# Designing a minibinder against a Bosea surface antigen domain

The target is a surface antigen domain-containing protein from Bosea, and the sequence used here may be just one domain of it. The binding site spans several β-strands and nearby loops, with hydrophobic side chains, glycines and lysines among its residues.

Target sequence: MPSRGSQKPSALSSLAAELGPEDLRRADGAMAVALDPQGNGASVSWDNPQSGSKGSFTPVGGPFLRSDEICRAFVAAVQTQTKPAKLQGMACRPSGGEWAVKDVKPWKG

Starting binder, 65 residues: SSYSLEESKERLRKEAKDLGDPEWQEIAEMVIENGEEAFGMSEATFKYVLEDFIKQLKAKRAAKQ

The predicted pose of the binder on its target:
Amino acid sequence: MPSRGSQKPSALSSLAAELGPEDLRRADGAMAVALDPQGNGASVSWDNPQSGSKGSFTPVGGPFLRSDEICRAFVAAVQTQTKPAKLQGMACRPSGGEWAVKDVKPWKG
Amino acid sequence: SSYSLEESKERLRKEAKDLGDPEWQEIAEMVIENGEEAFGMSEATFKYVLEDFIKQLKAKRAAKQ
Repeated sequence: MPSRGSQKPSALSSLAAELGPEDLRRADGAMAVALDPQGNGASVSWDNPQSGSKGSFTPVGGPFLRSDEICRAFVAAVQTQTKPAKLQGMACRPSGGEWAVKDVKPWKG
Repeated sequence: SSYSLEESKERLRKEAKDLGDPEWQEIAEMVIENGEEAFGMSEATFKYVLEDFIKQLKAKRAAKQ
């Protein structure tokens, strides 16, 4: 896969602005497991004991194809020291690549 | 073979209620209320996702029993 724009990210940091780099690394790992097409559809949690931040990703429905990428909808929760945030969005993975959030928005139920 | 979007939303609402899990019910209600724009997808894709989500919840309920 080409490496241009190599790993950047998701809008998670802009929507949960208190997440540091290690928080985001753990969150990205949980997202990849939660959205894996071969997984069982369960929520996947992450936590960072050093910051106290934690959260989860829950896939909504199964994977689907869009523009040669595998995509999946999700909801996410993030709890930092100041306040919780709930998010909804969609992430996609190009062939042979890493999951990247394509759209994410806050939700308040 | 296929349900309308509104029919799929109602079926999801019922399935989430039948599951009896407050966290999953909250997720389902958010998905129904916020619609396809919240996920950045077309209406047709969203309907497909809703039907998959219904299957997901049915499987969770079966596993509890």

The binder meets the site mainly through its second and third helices. Each step changes the baseline, meaning the best design so far, and is compared with it. All structures and binding effects here are computed predictions; nothing comes from experimental measurement.

## Step 1: p.Val49Ser

Against the target, the p.Val49Ser variant is predicted to perform worse than the baseline. Val49, in helix 3, rests against the target's Phe64. Serine still touches that ring and adds contact with target Gly62, including a hydrogen bond to its backbone, but the binder adopts a different pose. The new bond probably does not make up for losing a branched hydrophobic group beside the ring.

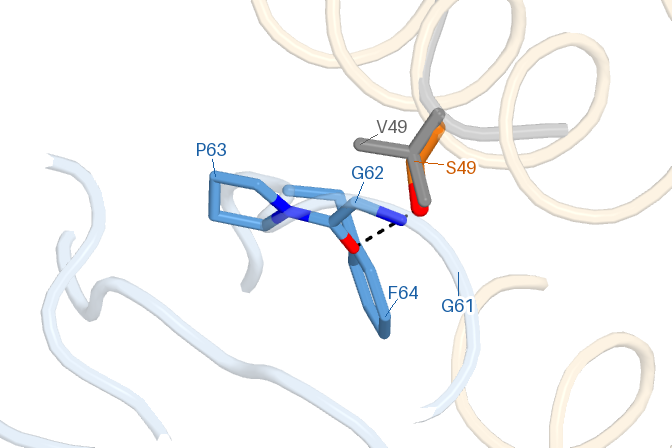
p.Val49Ser beside target Gly62 and Phe64, with the old binder laid onto the new pose; in close-ups the old side chain is gray, the new one orange and target residues blue. The close-ups each come from a single predicted structure, whose polar contacts are dashed; some don't hold up in repeat predictions, and the text doesn't count them.

## Step 2: p.Glu37Leu

The binder with p.Glu37Leu falls far short of the baseline in the prediction. Glu37, in helix 2, hydrogen-bonds through its backbone to the target's Lys105, while the leucine variant cannot be placed reliably. Leucine has the same backbone groups, so that bond alone does not explain the drop. Losing a negative charge near the lysine may matter.

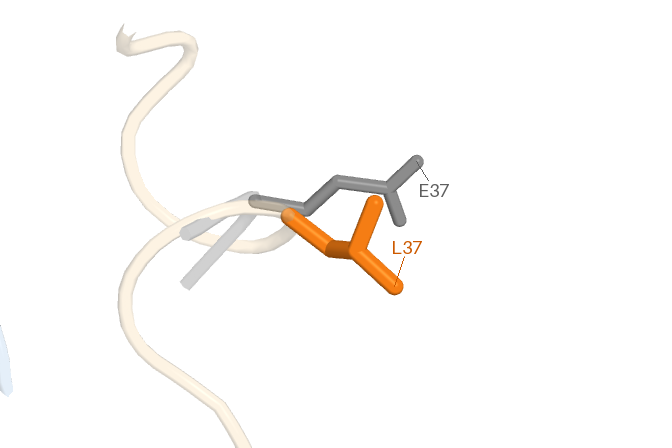
p.Glu37Leu, with no target residue close enough to be drawn.

## Step 3: p.Met30Phe

For the p.Met30Phe variant, we'd expect weaker binding than the baseline's. Met30, in helix 2, lies against the target's Val75, Gln88 and Trp107. Phenylalanine keeps Gln88 and Trp107 and reaches Lys108, but loses Val75. A flexible methionine seems to follow this surface better than a rigid ring.

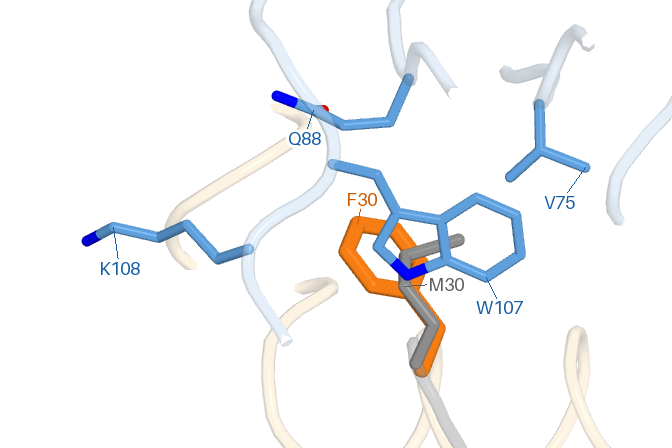
p.Met30Phe with target Val75, Gln88, Trp107 and Lys108.

## Step 4: p.Gln56Thr

For p.Gln56Thr, the model expects binding to fall sharply. Gln56, in helix 3, hydrogen-bonds to the target backbone at Gly41, Pro59 and Gly61. With threonine, the position of the binder becomes uncertain. Threonine is also polar, but it is probably too short to stand in for an amide that both donates and accepts hydrogen bonds at the end of a long side chain.

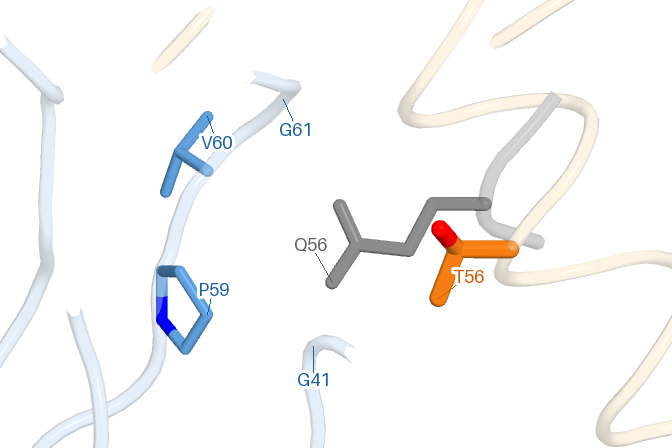
p.Gln56Thr with target Gly41, Pro59, Val60 and Gly61.

## Step 5: p.Phe39Met

The p.Phe39Met variant is predicted to perform better against the target than the baseline. Phe39, in helix 2, touches the target's Ala73, Gln88 and Gly89, and methionine keeps only Ala73 and Gly89. Elsewhere, binder Met30 gains a backbone hydrogen bond to target Gln88, while binder Glu26 and Ala38 settle against target Lys86 and Lys105, respectively. The slimmer side chain may let the helix seat more closely. This swap enters the baseline.

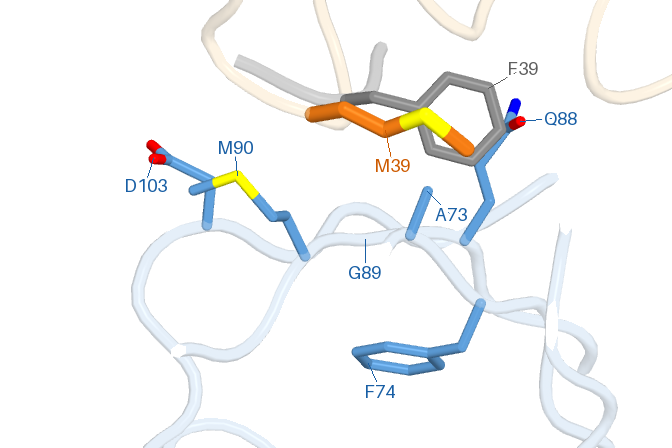
p.Phe39Met with target Ala73, Gln88, Gly89 and their neighbors.

## Step 6: p.Val31Ser

The binder with p.Val31Ser is predicted to underperform the baseline by a wide margin. Val31, in helix 2, makes a hydrophobic contact with the target's Val60, and the serine variant yields no dependable binding arrangement. A small hydroxyl-bearing side chain is likely a poor partner for this nonpolar spot.

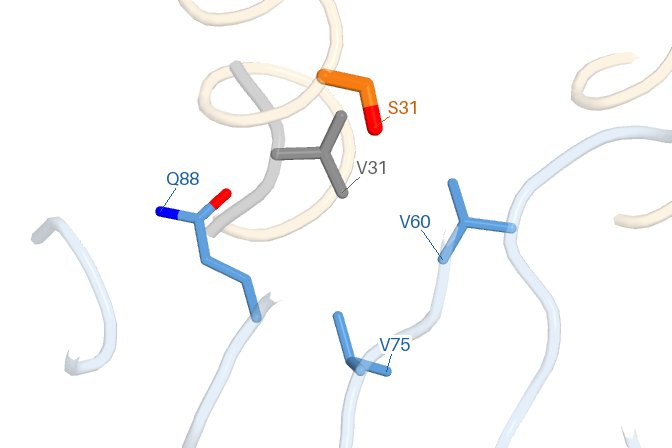
p.Val31Ser with target Val60, Val75 and Gln88.

## Step 7: p.Gly35Ser

With p.Gly35Ser, we'd expect binding to be much weaker than the baseline's. Gly35, in helix 2, only grazes the target's Gln88, and serine finds no consistent partner. The surrounding contacts shift: binder Asn34 and Met39 engage Gln88, but Met30 loses its backbone hydrogen bond to it, and Ala38 leaves both Gln88 and target Lys105. Even a small side chain here may disturb how the helix sits.

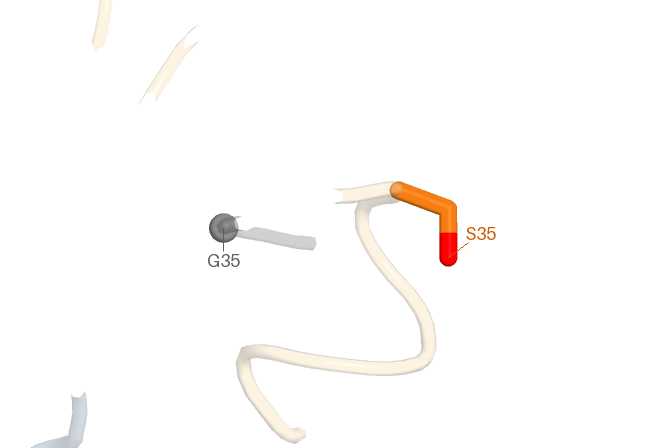
p.Gly35Ser, with the old binder laid onto the new pose and no target residue near enough to draw.

## Step 8: p.Ala38Leu and p.Met39Asn

For p.Ala38Leu with p.Met39Asn, the model expects a steep fall in binding. In the baseline, these helix 2 neighbors cover the target's Gln88 and Lys105 (Ala38) and Ala73 and Gly89 (Met39). The double variant has no trustworthy placement. Leucine could crowd the interface and asparagine puts a polar group on a nonpolar patch, but this step cannot separate their effects.

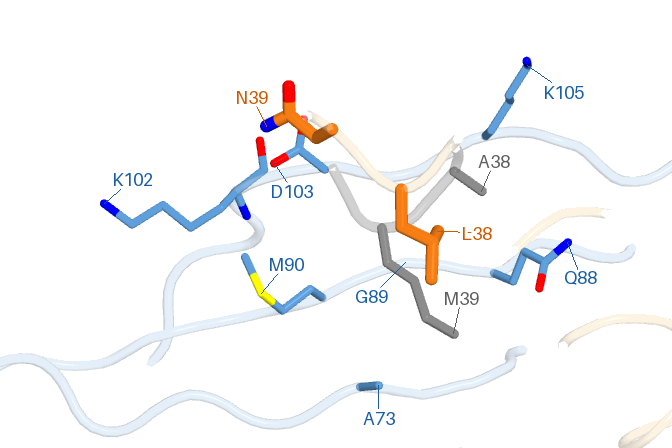
p.Ala38Leu and p.Met39Asn laid onto the earlier design's pose, near target Ala73, Gln88, Gly89 and Lys105.

## Step 9: p.Glu26Arg

Against the target, the p.Glu26Arg variant is computed to perform far worse than the baseline. Glu26, in helix 2, forms a salt bridge with the target's Lys86 and leans against both that lysine and Trp107. Arginine instead brings a positive charge close to Lys86. Replacing attraction with repulsion is the likely cause.

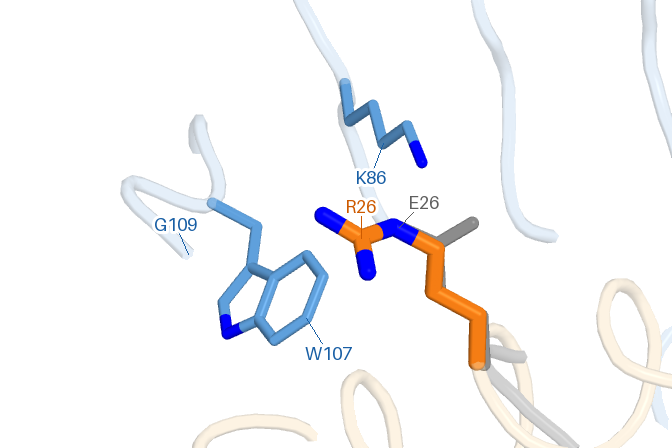
p.Glu26Arg with target Lys86, Trp107 and Gly109.

## Step 10: p.Ala38Met

The binder with p.Ala38Met trails the baseline badly in predicted binding. Methionine keeps alanine's contacts with the target's Gln88 and Lys105 and extends to Asp103 and Val104. However, binder Met30 loses its backbone hydrogen bond to Gln88, and binder Met41 loses touch with target Met90. The added bulk may prop the helix away from the strands, which would also fit the leucine variant in step 8.

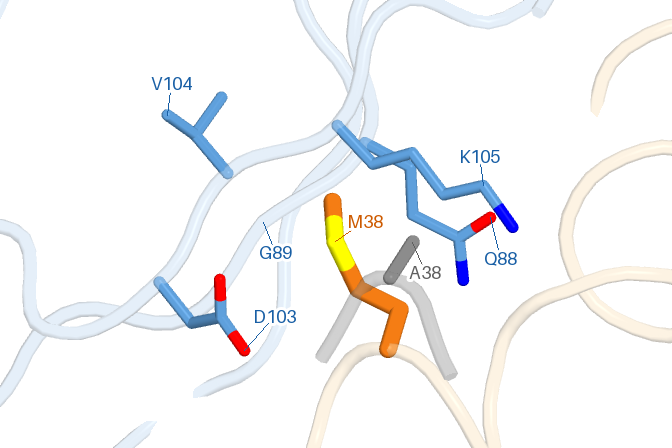
p.Ala38Met with target Gln88, Asp103, Val104 and Lys105.

## Step 11: p.Glu33Tyr

For the p.Glu33Tyr variant, we'd expect far weaker binding than the baseline's. Glu33, in helix 2, hydrogen-bonds to the target's Trp107. Tyrosine could in principle stack with a tryptophan, but the model cannot place this variant with confidence. The lost hydrogen bond, the lost charge or the bulky ring could each contribute.

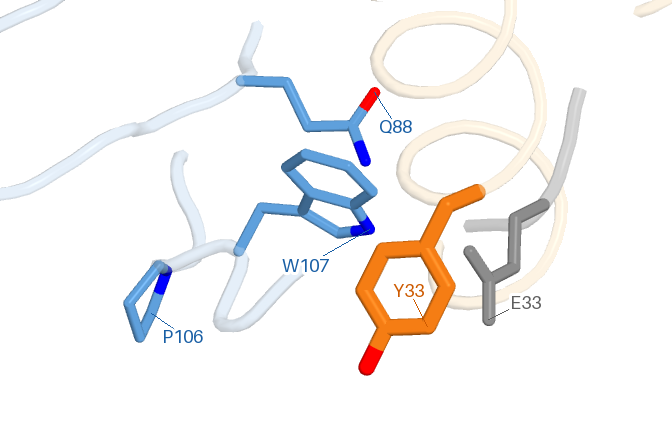
p.Glu33Tyr laid onto the earlier design's pose, near target Gln88, Pro106 and Trp107.

## Step 12: p.Gln56Thr

For p.Gln56Thr, now on the baseline carrying Met39, the model expects binding to drop steeply. Here Gln56 hydrogen-bonds to the target backbone at Pro59 and Gly61, while threonine holds no lasting contact. Binder Val49 picks up target Val60, which evidently does not compensate. Together with step 4, this suggests that the position needs glutamine's reach.

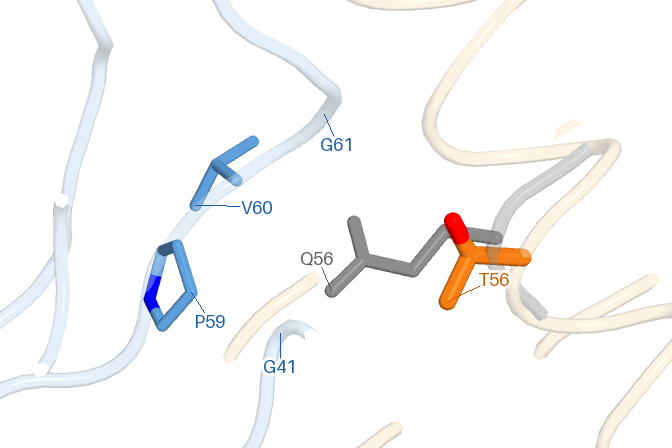
p.Gln56Thr near target Gly41, Pro59, Val60 and Gly61.

## Step 13: p.Gly35Ile and p.Met41Pro

The variant combining p.Gly35Ile and p.Met41Pro is predicted to perform far worse than the baseline. Gly35 lies at the edge of target Gln88, and Met41, in the loop between helices 2 and 3, touches target Phe64 and Met90. With both swaps, no reliable complex emerges. Isoleucine adds bulk where even serine fares poorly, and proline shortens a hydrophobic side chain while constraining the loop. Either could be responsible.

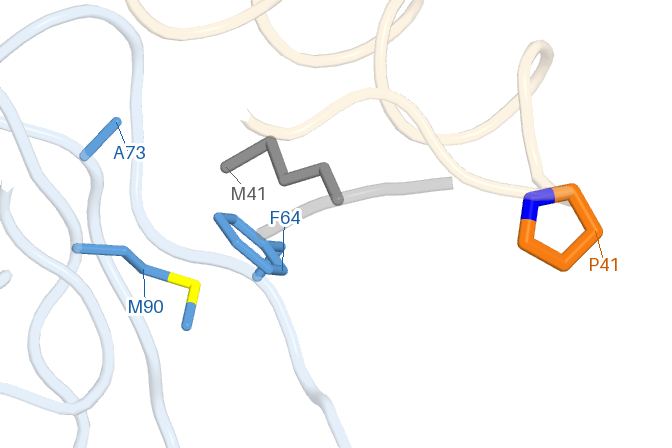
p.Met41Pro laid onto the earlier design's pose, near target Phe64, Ala73 and Met90.

## Step 14: p.Phe53Leu

The binder with p.Phe53Leu is modelled to underperform the baseline heavily. Phe53, in helix 3, sits against the target's Val60. Leucine keeps that contact and adds Gly61, while binder Met41 loses target Met90. These modest changes do not readily explain so large a drop, though the ring may help hold the binder's helices in register.

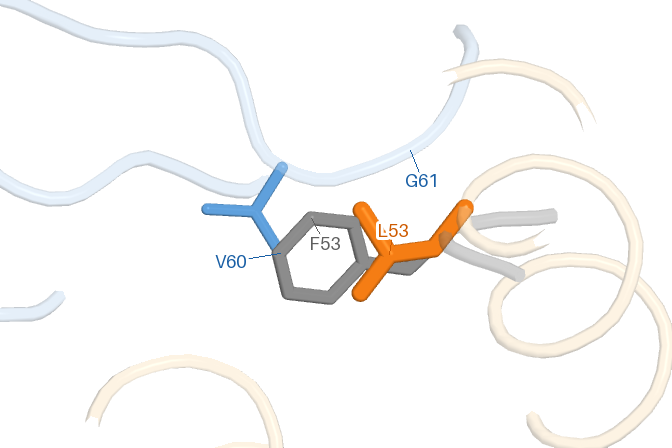
p.Phe53Leu with target Val60 and Gly61.

## Step 15: p.Asn34Asp

With p.Asn34Asp, we'd expect stronger binding than the baseline's. Asn34, in helix 2, by now only brushes the target's Gln88. Aspartate lies against target Lys105 and forms a salt bridge with it. The two side chains are nearly the same size, so the added negative charge is the likely source of the gain. The baseline now carries Asp34 along with Met39.

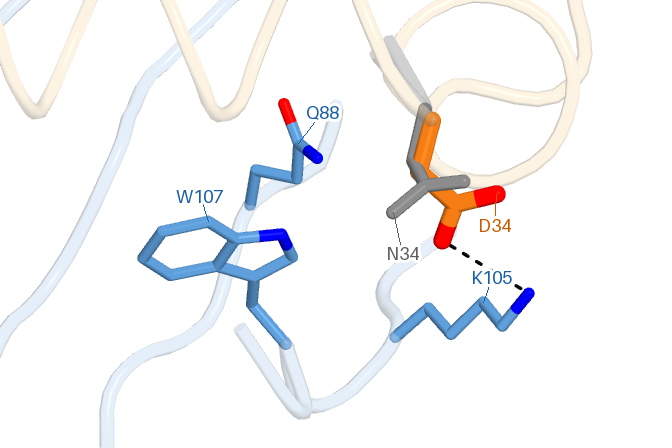
p.Asn34Asp with target Gln88, Lys105 and Trp107.

## Step 16: p.Trp24Met and p.Asp52Ser

For p.Trp24Met with p.Asp52Ser, the model expects binding to rise. In helix 2, Met24 touches the target's Thr58 just as tryptophan does. In helix 3, Ser52 preserves aspartate's contact with target Gly61 and its hydrogen bond to the backbone of Gly62. The new feature is a hydrogen bond from binder Tyr48 to the backbone of target Pro63. Smaller side chains may allow a slight resettling, but neither swap can be credited alone. Both are kept.

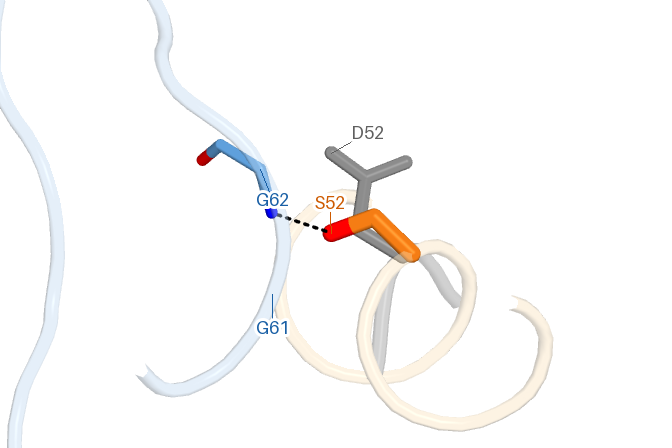
p.Asp52Ser with target Gly61 and Gly62.

## The final design

The best design is the one from step 16, carrying p.Trp24Met, p.Asn34Asp, p.Phe39Met and p.Asp52Ser. It is predicted to bind far better than the starting binder, and its interface is modelled with confidence.

Final sequence: SSYSLEESKERLRKEAKDLGDPEMQEIAEMVIEDGEEAMGMSEATFKYVLESFIKQLKAKRAAKQ

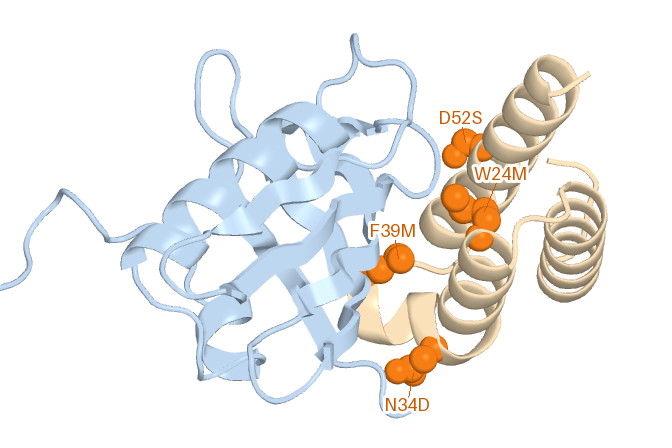
The whole final complex, with the target pale blue, the binder pale orange and the side chains that differ from the start as orange spheres.

## What this target wants from a binder

The predictions favor acidic side chains facing the target's lysines. Binder Glu26 pairs with Lys86, and Asp34 and Glu37 both pair with Lys105 in the final design, while Glu33 lies against target Trp107.

They also favor hydrophobic side chains of the right shape. Flexible methionine does better than phenylalanine at binder position 30, over target Val75 and Trp107, and at position 39, over Ala73 and Gly89. Binder Val31 and Phe53 cover target Val60, and Val49 and Met41 meet Phe64. Binder positions 35 and 38, near target Gln88, do best as glycine and alanine.

Along the target backbone from Pro59 to Pro63, the favored design supplies hydrogen bonds from Gln56, Ser52 and Tyr48, with the long glutamine preferred over threonine on both backgrounds tested.

The predictions argue against a positive charge at binder position 26, removing the glutamates at 33 or 37, serine in place of the valines at 31 or 49, leucine at 53, and added bulk at 35 or 38. A side chain that touches more of the target is not necessarily an improvement, especially when its neighbors lose their own contacts.